User: How does this 93-residue minibinder sit on its target, a CYTH domain-containing protein?

Target: MDMEIEVKAKVKNKDVLVSKLKELGCVLNEPVVQDDCIYNKKGINPKDHSHGTSVLRIREQKGRIVFTLKKNRSNDLDCIEKEIEVTDKNTLEEIIELLDYEKTVEVHKKRQKGKYGDYEICLDEVEGLGFFIEVEKMSDEAGEKVQNELFDFLKKLGIEDEDRVFHGYDTLVWLKNTER

Starting design: MEESKEFKEFIELFRKVASGNSEAYDKLMDFLEKNPELLKYSKELVKRMNEYTLLSFLYMLKKYYQKEKDPKKKEAIKKLIEAIKEELKRRKQ

Here is the predicted structure of the unmutated complex.
């Protein structure tokens, strides 16, 4: 079974990164605004969610509302992601709250996508956080091996080891908000 | 400034824990207990880290601090927390 394996890094110089992607023949599309509301089970912090818990997301993008559930099935290796388009954000929020979830963070970003071979590349401008690059591929190989391959690719674009980020934007926004 | 074996091992363990490798925590704390003088280099190491790694590390260290019972290890955690807080504050200016 193929899984999405990805790595993420902070981008120090967007223009240089974009230029290097262009040299490889990777063309980024126009930015798409994504406005996310993130919900966690009451009593669970975004940084502390782990095995057996779910994170729920309502994403507004291009006039559409997409509901996503992401759940870890085991400690380290299995993650299920399911999503469906919905027509009524307010009713969905009421359902989520009745399930004892609460909104913990909002993530607002502009995402540009491109492809390079079997890699999907995202350049994200995240409100309050700055620029990030994600690269991912589908694979049935060991996740760590694939992550090493993907990060070696990012290094060719000028990303350094210190730039690597190990958390999703929801966790990063939450950490920054709770620092004070 | 440090070419010693102990300094290189400190850097490696520091980076592993800071990047979210919780299994390296016990090794780092045991190492610092045996080599307390190396804590003074934590400020330089913290300067090399991105803000998001620092925020994640700070969160983890605060949790470890509350759970840690060994006074020497607890003091080492406190110094690491202070180094990270000072660097984050410096970057805001």
């Amino acid at each position: 079974m193929d899984m999405e394996i990805e790595v993420k890094a902070k981008v120090k110089n967007k223009d240089v990164l974009v230029s290097k992607l262009k040299e490889l023949g990777c063309v980024l599309n126009e930015p798409v605004v994504q406005d996310d509301c993130i919900y966690n089970k009451k009593g669970i912090n975004p940084k502390d969610h782990s095995h057996g818990t779910s994170v729920l997301r309502i994403r507004e993008q291009k006039g559409r509302i997409v509901f996503t559930l992401k759940k870890n099935r085991s400690n380290d290796l299995d993650c299920i992601e399911k999503e469906i388009e919905v027509t009524d954000k307010n009713t969905l929020e009421e359902i989520i709250e009745l399930l004892d979830y609460e909104k913990t963070v909002e993530v607002h970003k502009k995402r540009q996508k491109g492809k390079y071979g079997d890699y999907e590349i995202c350049l994200d401008e995240v409100e309050g956080l700055g620029f990030f690059i994600e690269v991912e591929k589908m694979s049935d190989e060991a996740g760590e091996k694939v992550q090493n391959e993907l990060f070696d690719f990012l290094k060719k674009l000028g990303i350094e080891d210190e730039d690597r980020v190990f958390h999703g934007y929801d966790t990063l926004v939450w950490l920054k908000n709770t620092e004070r | 400034m440090e070419e010693s074996k102990e300094f290189k091992e400190f850097i490696e363990l520091f980076r592993k824990v800071a990047s979210g490798n919780s299994e390296a925590y016990d090794k780092l704390m045991d190492f610092l207990e045996k080599n307390p003088e190396l804590l003074k280099y934590s400020k330089e190491l913290v300067k090399r880290m991105n803000e998001y790694t620092l925020l994640s590390f700070l969160y983890m260290l605060k949790k470890y601090y509350q759970k840690e019972k060994d006074p020497k290890k607890k003091e080492a955690i406190k110094k690491l927390i202070e180094a990270i807080k000072e660097e984050l504050k410096r970057r805001k200016q």

Reply: Mostly through its fourth helix. Binder Tyr52 rests against target Lys10, Leu129, Phe132 and Leu172, while binder Leu55 and Tyr59 meet the helix carrying target Leu175. Salt bridges and hydrogen bonds surround them. All structures and outcomes here come from comparing computed predictions, not from measurement. Each design is judged against the best so far, the template.

User: Binder Ser19 leans on target Phe166, and binder Met60 grazes target Lys47. What is the expected outcome of Ser19Arg+Met60Asp?

Reply: Probably much improved binding, so this becomes the template. Arg19 keeps the Phe166 contact and forms a salt bridge with target Asp161, while Asp60 pairs with Lys47. Matching charges likely helps, though neither change can be credited alone.

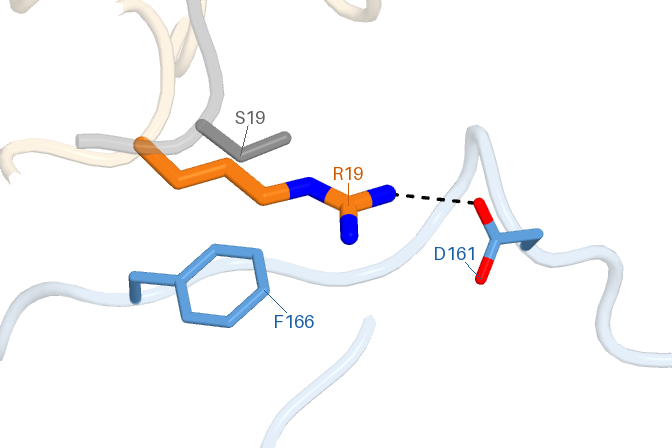
Ser19Arg beside target Asp161 and Phe166, with the old side chain gray, the new one orange and target residues blue. The close-ups each come from a single predicted structure, whose polar contacts are dashed; the text goes by what most predictions agree on, which may be fewer bonds.

User: Binder Arg15 has no stable partner, and Glu51 pairs with target Lys176. Is binding diminished in Arg15Leu+Glu51Asp?

Reply: Yes, predicted binding is diminished. Neither new residue engages the target, and binder Arg19 loses its salt bridge. Aspartate may be too short to reach Lys176.

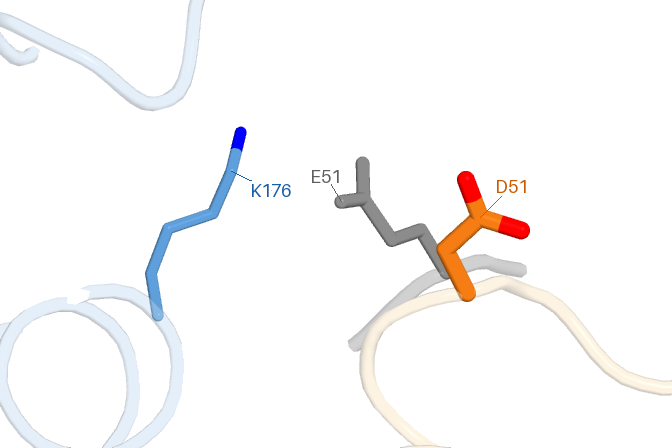
Glu51Asp beside target Lys176.

User: Should I prioritize Glu51Gln, which removes the charge facing target Lys176?

Reply: No, predicted binding falls sharply. Gln51 only brushes target Lys176 and Glu179, and binder Arg19's bridge also goes. Since glutamine is about glutamate's size, the negative charge probably matters.

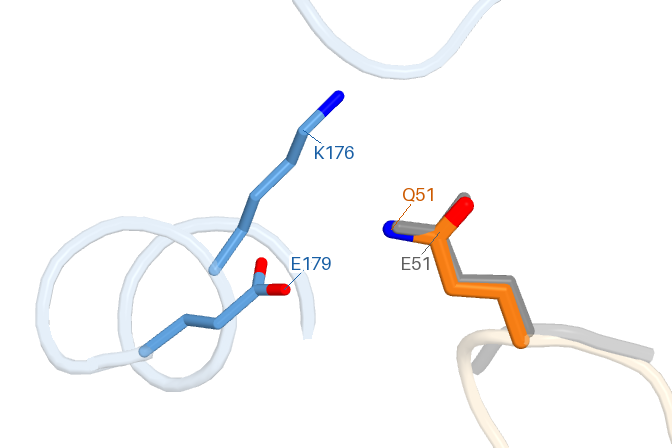
Glu51Gln beside target Lys176 and Glu179.

User: Binder Ser56 hydrogen-bonds to target His167, while Arg15 is unpaired. Is Arg15Gln+Ser56Gln worse than the template?

Reply: Yes, it is predicted to be worse. Gln15 stays unpaired, and Gln56 lies against His167 without the hydrogen bond. A longer side chain may fit less well there.

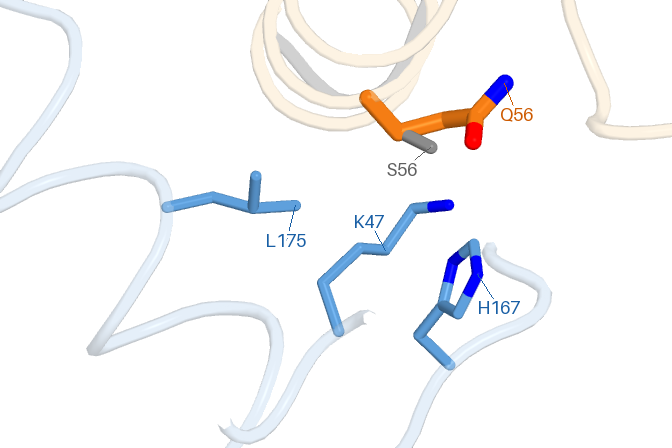
Ser56Gln among target Lys47, His167 and Leu175.

User: Binder Asn50, in a loop, hydrogen-bonds to the backbone of target Glu162 and Arg164, and Asp60 pairs with target Lys47. Does Asn50Trp+Asp60Gln outperform the template?

Reply: No, it is predicted to underperform badly. The binder cannot be placed reliably, so its new contacts are unknown. Tryptophan's bulk, the lost charge or both could be responsible.

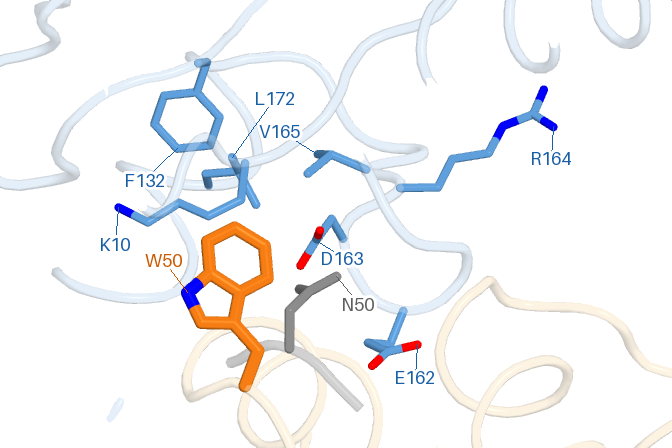
Asn50Trp with target residues including Glu162, Asp163 and Arg164.

User: Binder Arg19 meets target Asp161 and Phe166, and Ser56 bonds to target His167. What is expected of Arg19Gln+Ser56Glu?

Reply: Probably greatly diminished binding. Gln19 keeps Phe166 but loses the salt bridge. Glu56 still bonds to His167 and adds a bridge to target Lys47. That apparently fails to compensate, perhaps because binder Asp60 already serves this lysine.

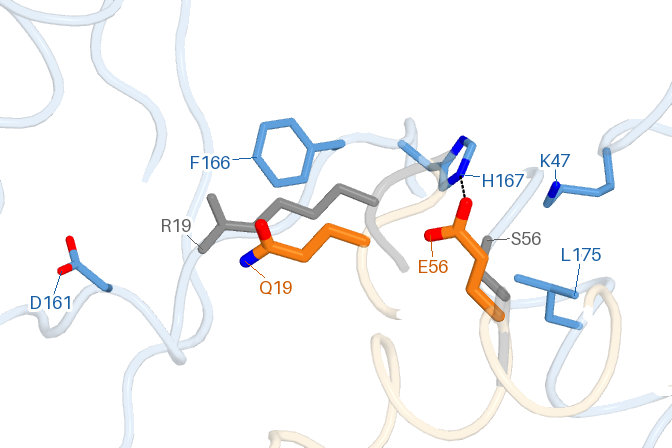
Ser56Glu and Arg19Gln with target Lys47, Asp161, Phe166 and His167.

User: Binder Tyr59 hydrogen-bonds to target Asn45 and Asp48 and lies against Lys47, Trp174 and Leu175. Binder Leu58 makes no lasting contact. Is binding diminished in Leu58Val+Tyr59Lys?

Reply: Yes, severely, in the prediction. Val58 stays out of contact. Lys59 retains much of the packing but bonds to target Thr178 in place of Asn45 and Asp48. A flexible lysine likely cannot replace tyrosine's broad ring and well-placed hydroxyl.

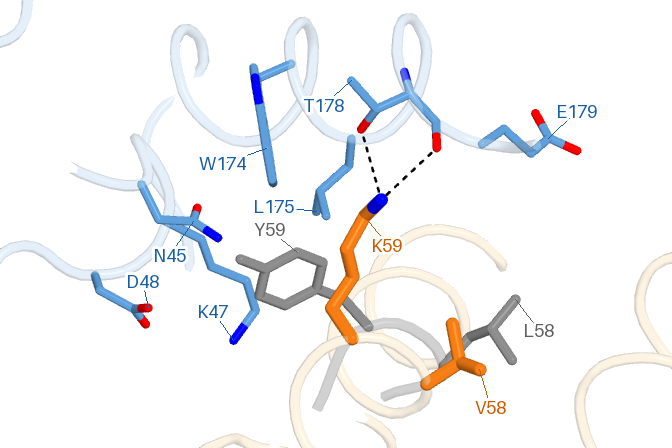
Tyr59Lys and Leu58Val with target Asn45, Asp48, Trp174 and Thr178.

User: Binder Arg19 bridges to target Asp161, and Arg48, in the binder's third helix, skims target Glu162. Should I prioritize Arg19Lys+Arg48Asn?

Reply: No, expected binding falls. Asn48 remains marginal, and Lys19 touches target Phe166 without bridging to Asp161. Arginine's reach and forked tip may matter beyond its charge.

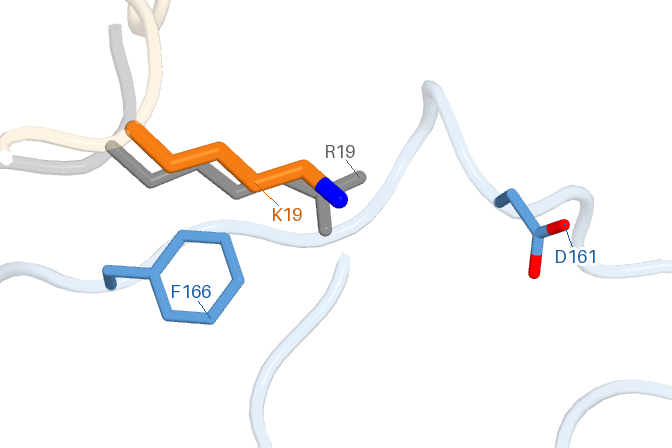
Arg19Lys beside target Asp161 and Phe166.

User: Arg19Lys+Asn50Ser alters the partners of target Asp161 and of the target backbone at Glu162 and Arg164. Is it worse than the template?

Reply: Yes, far worse, as modelled. Lys19 again lacks the bridge, Ser50 hardly reaches Glu162, and binder Tyr59 loses its bond to target Asn45. The steeper drop than in the previous design suggests that serine adds a cost, perhaps by being too small.

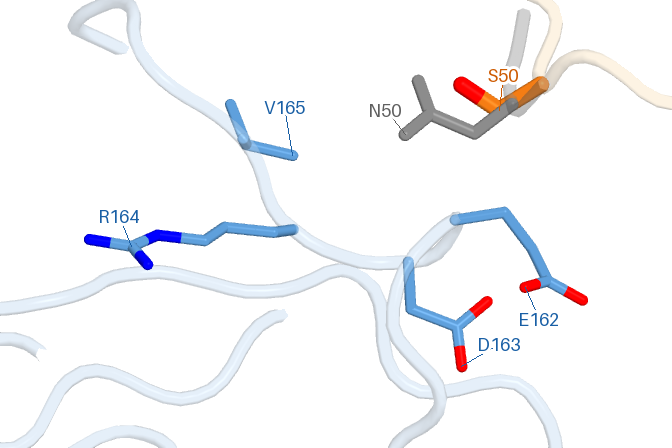
Asn50Ser beside target Glu162, Asp163, Arg164 and Val165.

User: Binder Glu51 and Ser56 engage target Lys176 and His167, respectively. Does Glu51Met+Ser56Gly outperform the template?

Reply: No, it is predicted to underperform. Both interactions vanish, and Gly56 only grazes target Lys47 and Leu175. Losing these polar partners is a likely cause, and glycine may also loosen the helix.

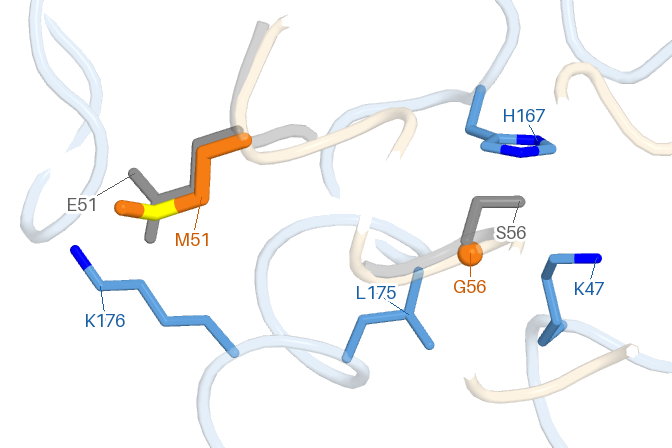
Ser56Gly and Glu51Met with target Lys47, His167, Leu175 and Lys176.

User: Binder Leu55 nestles against target Leu175, Lys176 and Glu179. What is the expected outcome of Leu55Ala?

Reply: Probably about unchanged binding, so the template stays. Ala55 just brushes Leu175, and binder Glu51 switches from target Lys176 to Lys10, which may offset the lost packing. Binder Arg19's bridge disappears here too, so that loss alone need not mean a poorer design.

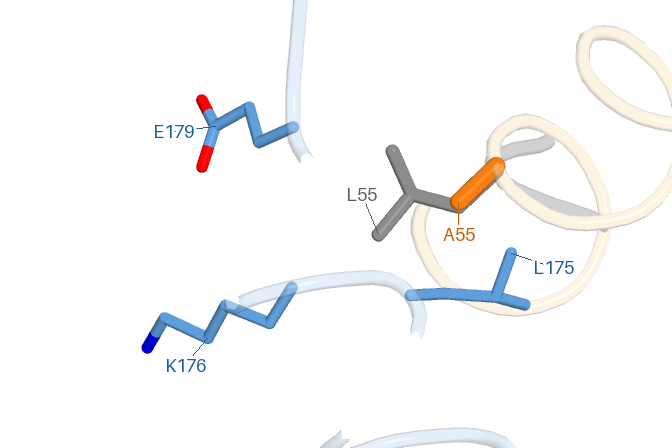
Leu55Ala beside target Leu175, Lys176 and Glu179.

User: Binder Tyr52 sits among target Lys10, Leu129, Phe132, Leu172 and Lys176, hydrogen-bonding to Leu129's backbone. Is binding diminished in Tyr52Phe?

Reply: No, predicted binding is enhanced, and this becomes the template. Phe52 keeps the same neighbors without the hydrogen bond. In this largely nonpolar pocket, burying a hydroxyl may cost more than its bond repays.

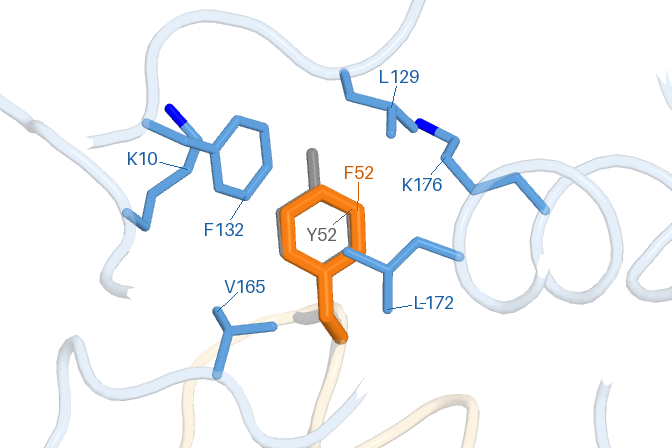
Tyr52Phe among target Lys10, Leu129, Phe132 and Leu172.

User: Should I prioritize Asn50Ile, replacing the residue that bonds to the target backbone at Glu162 and Arg164?

Reply: There is no particular reason to; computed binding is about the same, and the template keeps Asn50. Ile50 gives up those bonds and rests against target Asp163. Packing seems able to stand in for hydrogen bonding here.

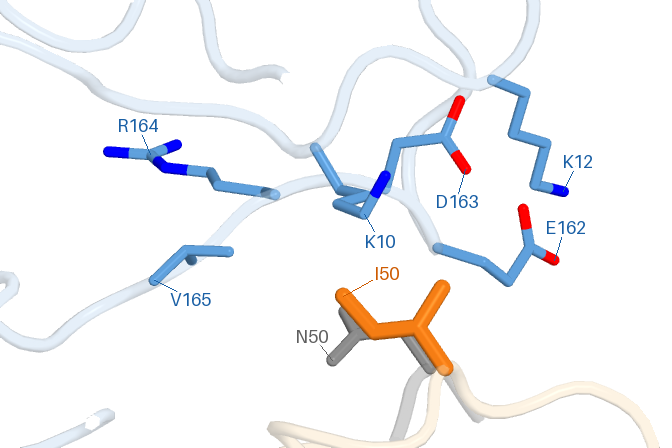
Asn50Ile with target Glu162, Asp163 and Arg164.

User: Binder Asp60 pairs with target Lys47. Is Asp60Ser worse than the template?

Reply: Yes, it is predicted to be much worse. Ser60 hydrogen-bonds to Lys47, but that salt bridge is gone, as is binder Arg19's. This single change suggests that the lysine needs a charged partner, with a neutral polar group a poor substitute.

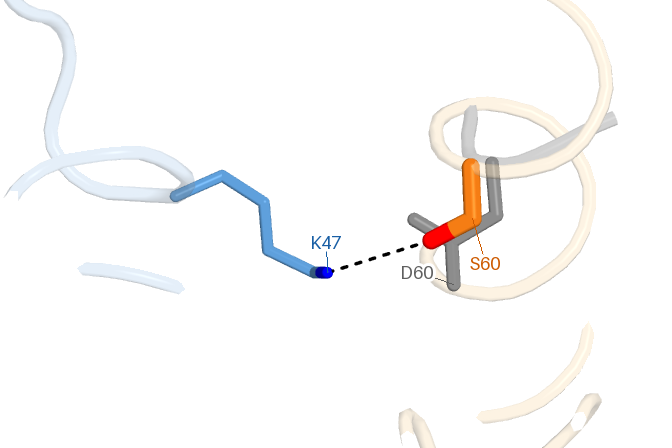
Asp60Ser beside target Lys47.

User: Binder Tyr59 spans target Asn45, Lys47, Asp48, Trp174 and Leu175, while Leu88, in the binder's fifth helix, skims target Glu179. Does Tyr59Leu+Leu88Phe outperform the template?

Reply: No, its modelled binding is far weaker. Leu59 keeps only Lys47 and Trp174, and Phe88 finds no stable partner. Both designs replacing Tyr59 fare badly, which points to its ring and hydroxyl, although each carries a second change.

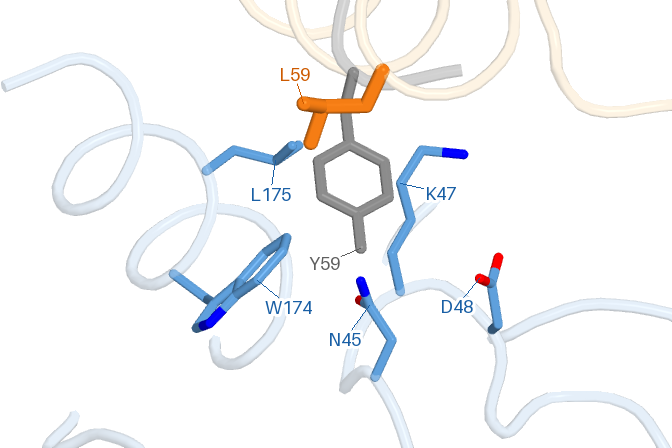
Tyr59Leu among target Asn45, Lys47, Asp48, Trp174 and Leu175.

User: Binder Leu55 contacts target Leu175, Lys176 and Glu179, and binder Lys63 pairs with target Asp48. What is expected of Leu55Pro+Lys63Ile?

Reply: Probably diminished binding. Pro55 makes only glancing contact, Ile63 loses Asp48, and binder Glu51 shifts to target Lys10. Since alanine is tolerated at 55, the lost Asp48 bridge or proline's strain on the helix seems a likelier cause than reduced packing.

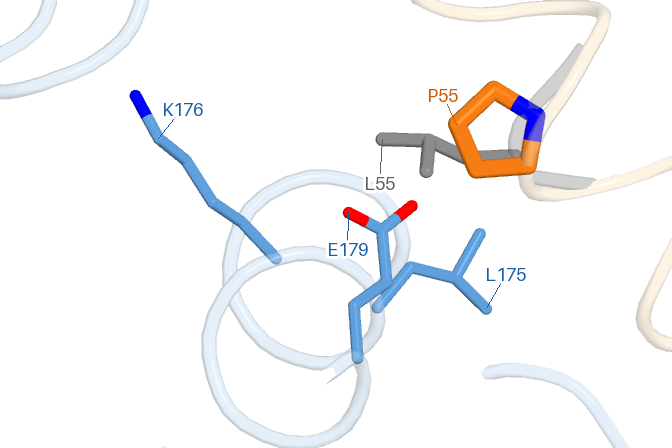
Leu55Pro beside target Leu175, Lys176 and Glu179.

User: Binder Arg19 and Glu51 bridge to target Asp161 and Lys176, respectively. Is binding diminished in Arg19Trp+Glu51Asp?

Reply: Yes, it is predicted to drop. Trp19 lies on target Phe166 but cannot form a salt bridge, and Asp51 again holds no partner. Either missing charge pair could contribute.

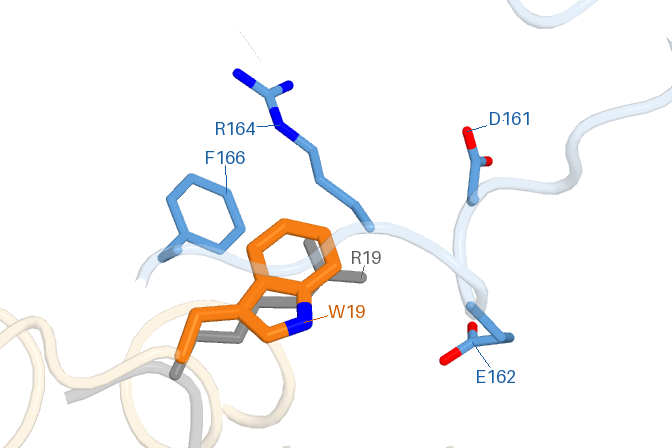
Arg19Trp with target Asp161, Glu162, Arg164 and Phe166.

User: In the template, neither Leu58 in the binder's fourth helix nor Lys92 in its fifth touches the target consistently. Should I prioritize Leu58Lys+Lys92Asp?

Reply: Yes, predicted binding rises, and this becomes the template. Lys58 forms a salt bridge with target Glu179 and hydrogen-bonds to its backbone. Asp92 pairs with target Arg180, which binder Glu51 and Leu55 now contact too. Together the changes appear to secure the target's C-terminal end through complementary charges, though their shares cannot be separated.

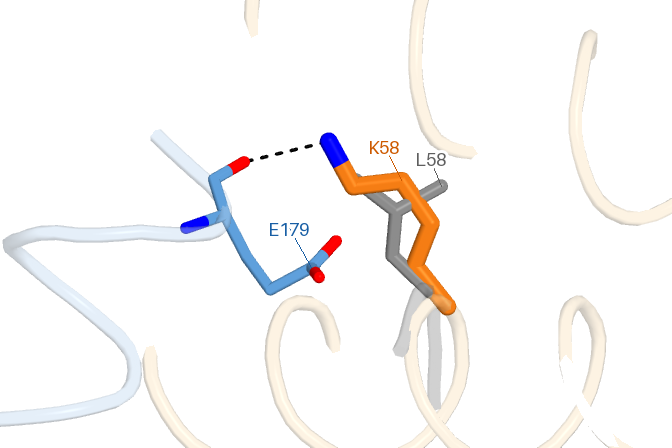
Leu58Lys beside target Glu179.

User: Which design is best overall?

Reply: The one carrying Ser19Arg+Tyr52Phe+Leu58Lys+Met60Asp+Lys92Asp: MEESKEFKEFIELFRKVARGNSEAYDKLMDFLEKNPELLKYSKELVKRMNEFTLLSFKYDLKKYYQKEKDPKKKEAIKKLIEAIKEELKRRDQ

It is predicted to bind far better than the starting design, with a confidently modelled interface. Unchanged residues join in as well: binder Arg15 pairs with target Asp161, binder Lys62 pairs with target Glu179, and binder Leu88 rests against target Arg180.

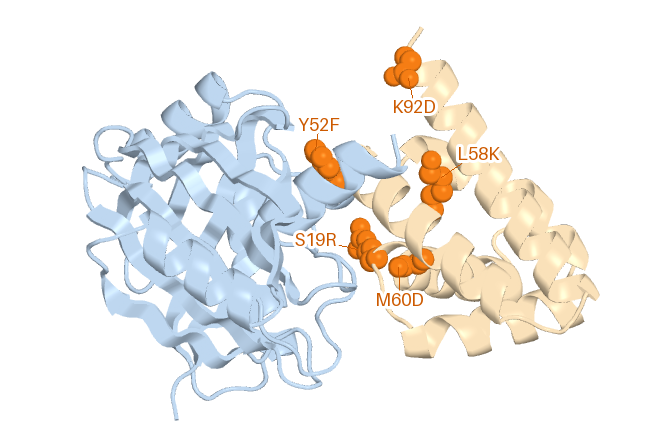
The whole final complex, with the target pale blue, the binder pale orange and side chains that differ from the start as orange spheres.

User: What does this target want from a binder?

Reply: The predictions favor a helix with two aromatic anchors: phenylalanine at 52 for the pocket lined by target Leu129, Phe132 and Leu172, and tyrosine at 59 to lie against target Trp174 while bonding to Asn45 and Asp48.

Around these, they favor complementary charges with enough reach. Single changes support binder Asp60 opposite target Lys47 and binder Glu51 opposite target Lys176. Paired changes support binder Arg19, Lys58, Lys63 and Asp92, facing target Asp161, Glu179, Asp48 and Arg180, respectively, along with a small polar serine at 56 for target His167. There is some latitude at binder position 50, which accepts asparagine or isoleucine, and at 55, which accepts leucine or alanine.

The predictions argue against neutralizing binder positions 51 or 60. Less directly, they argue against shortening Glu51, replacing Tyr59, Arg19 or Ser56, putting tryptophan or serine at 50, and introducing proline or glycine into the binder's fourth helix.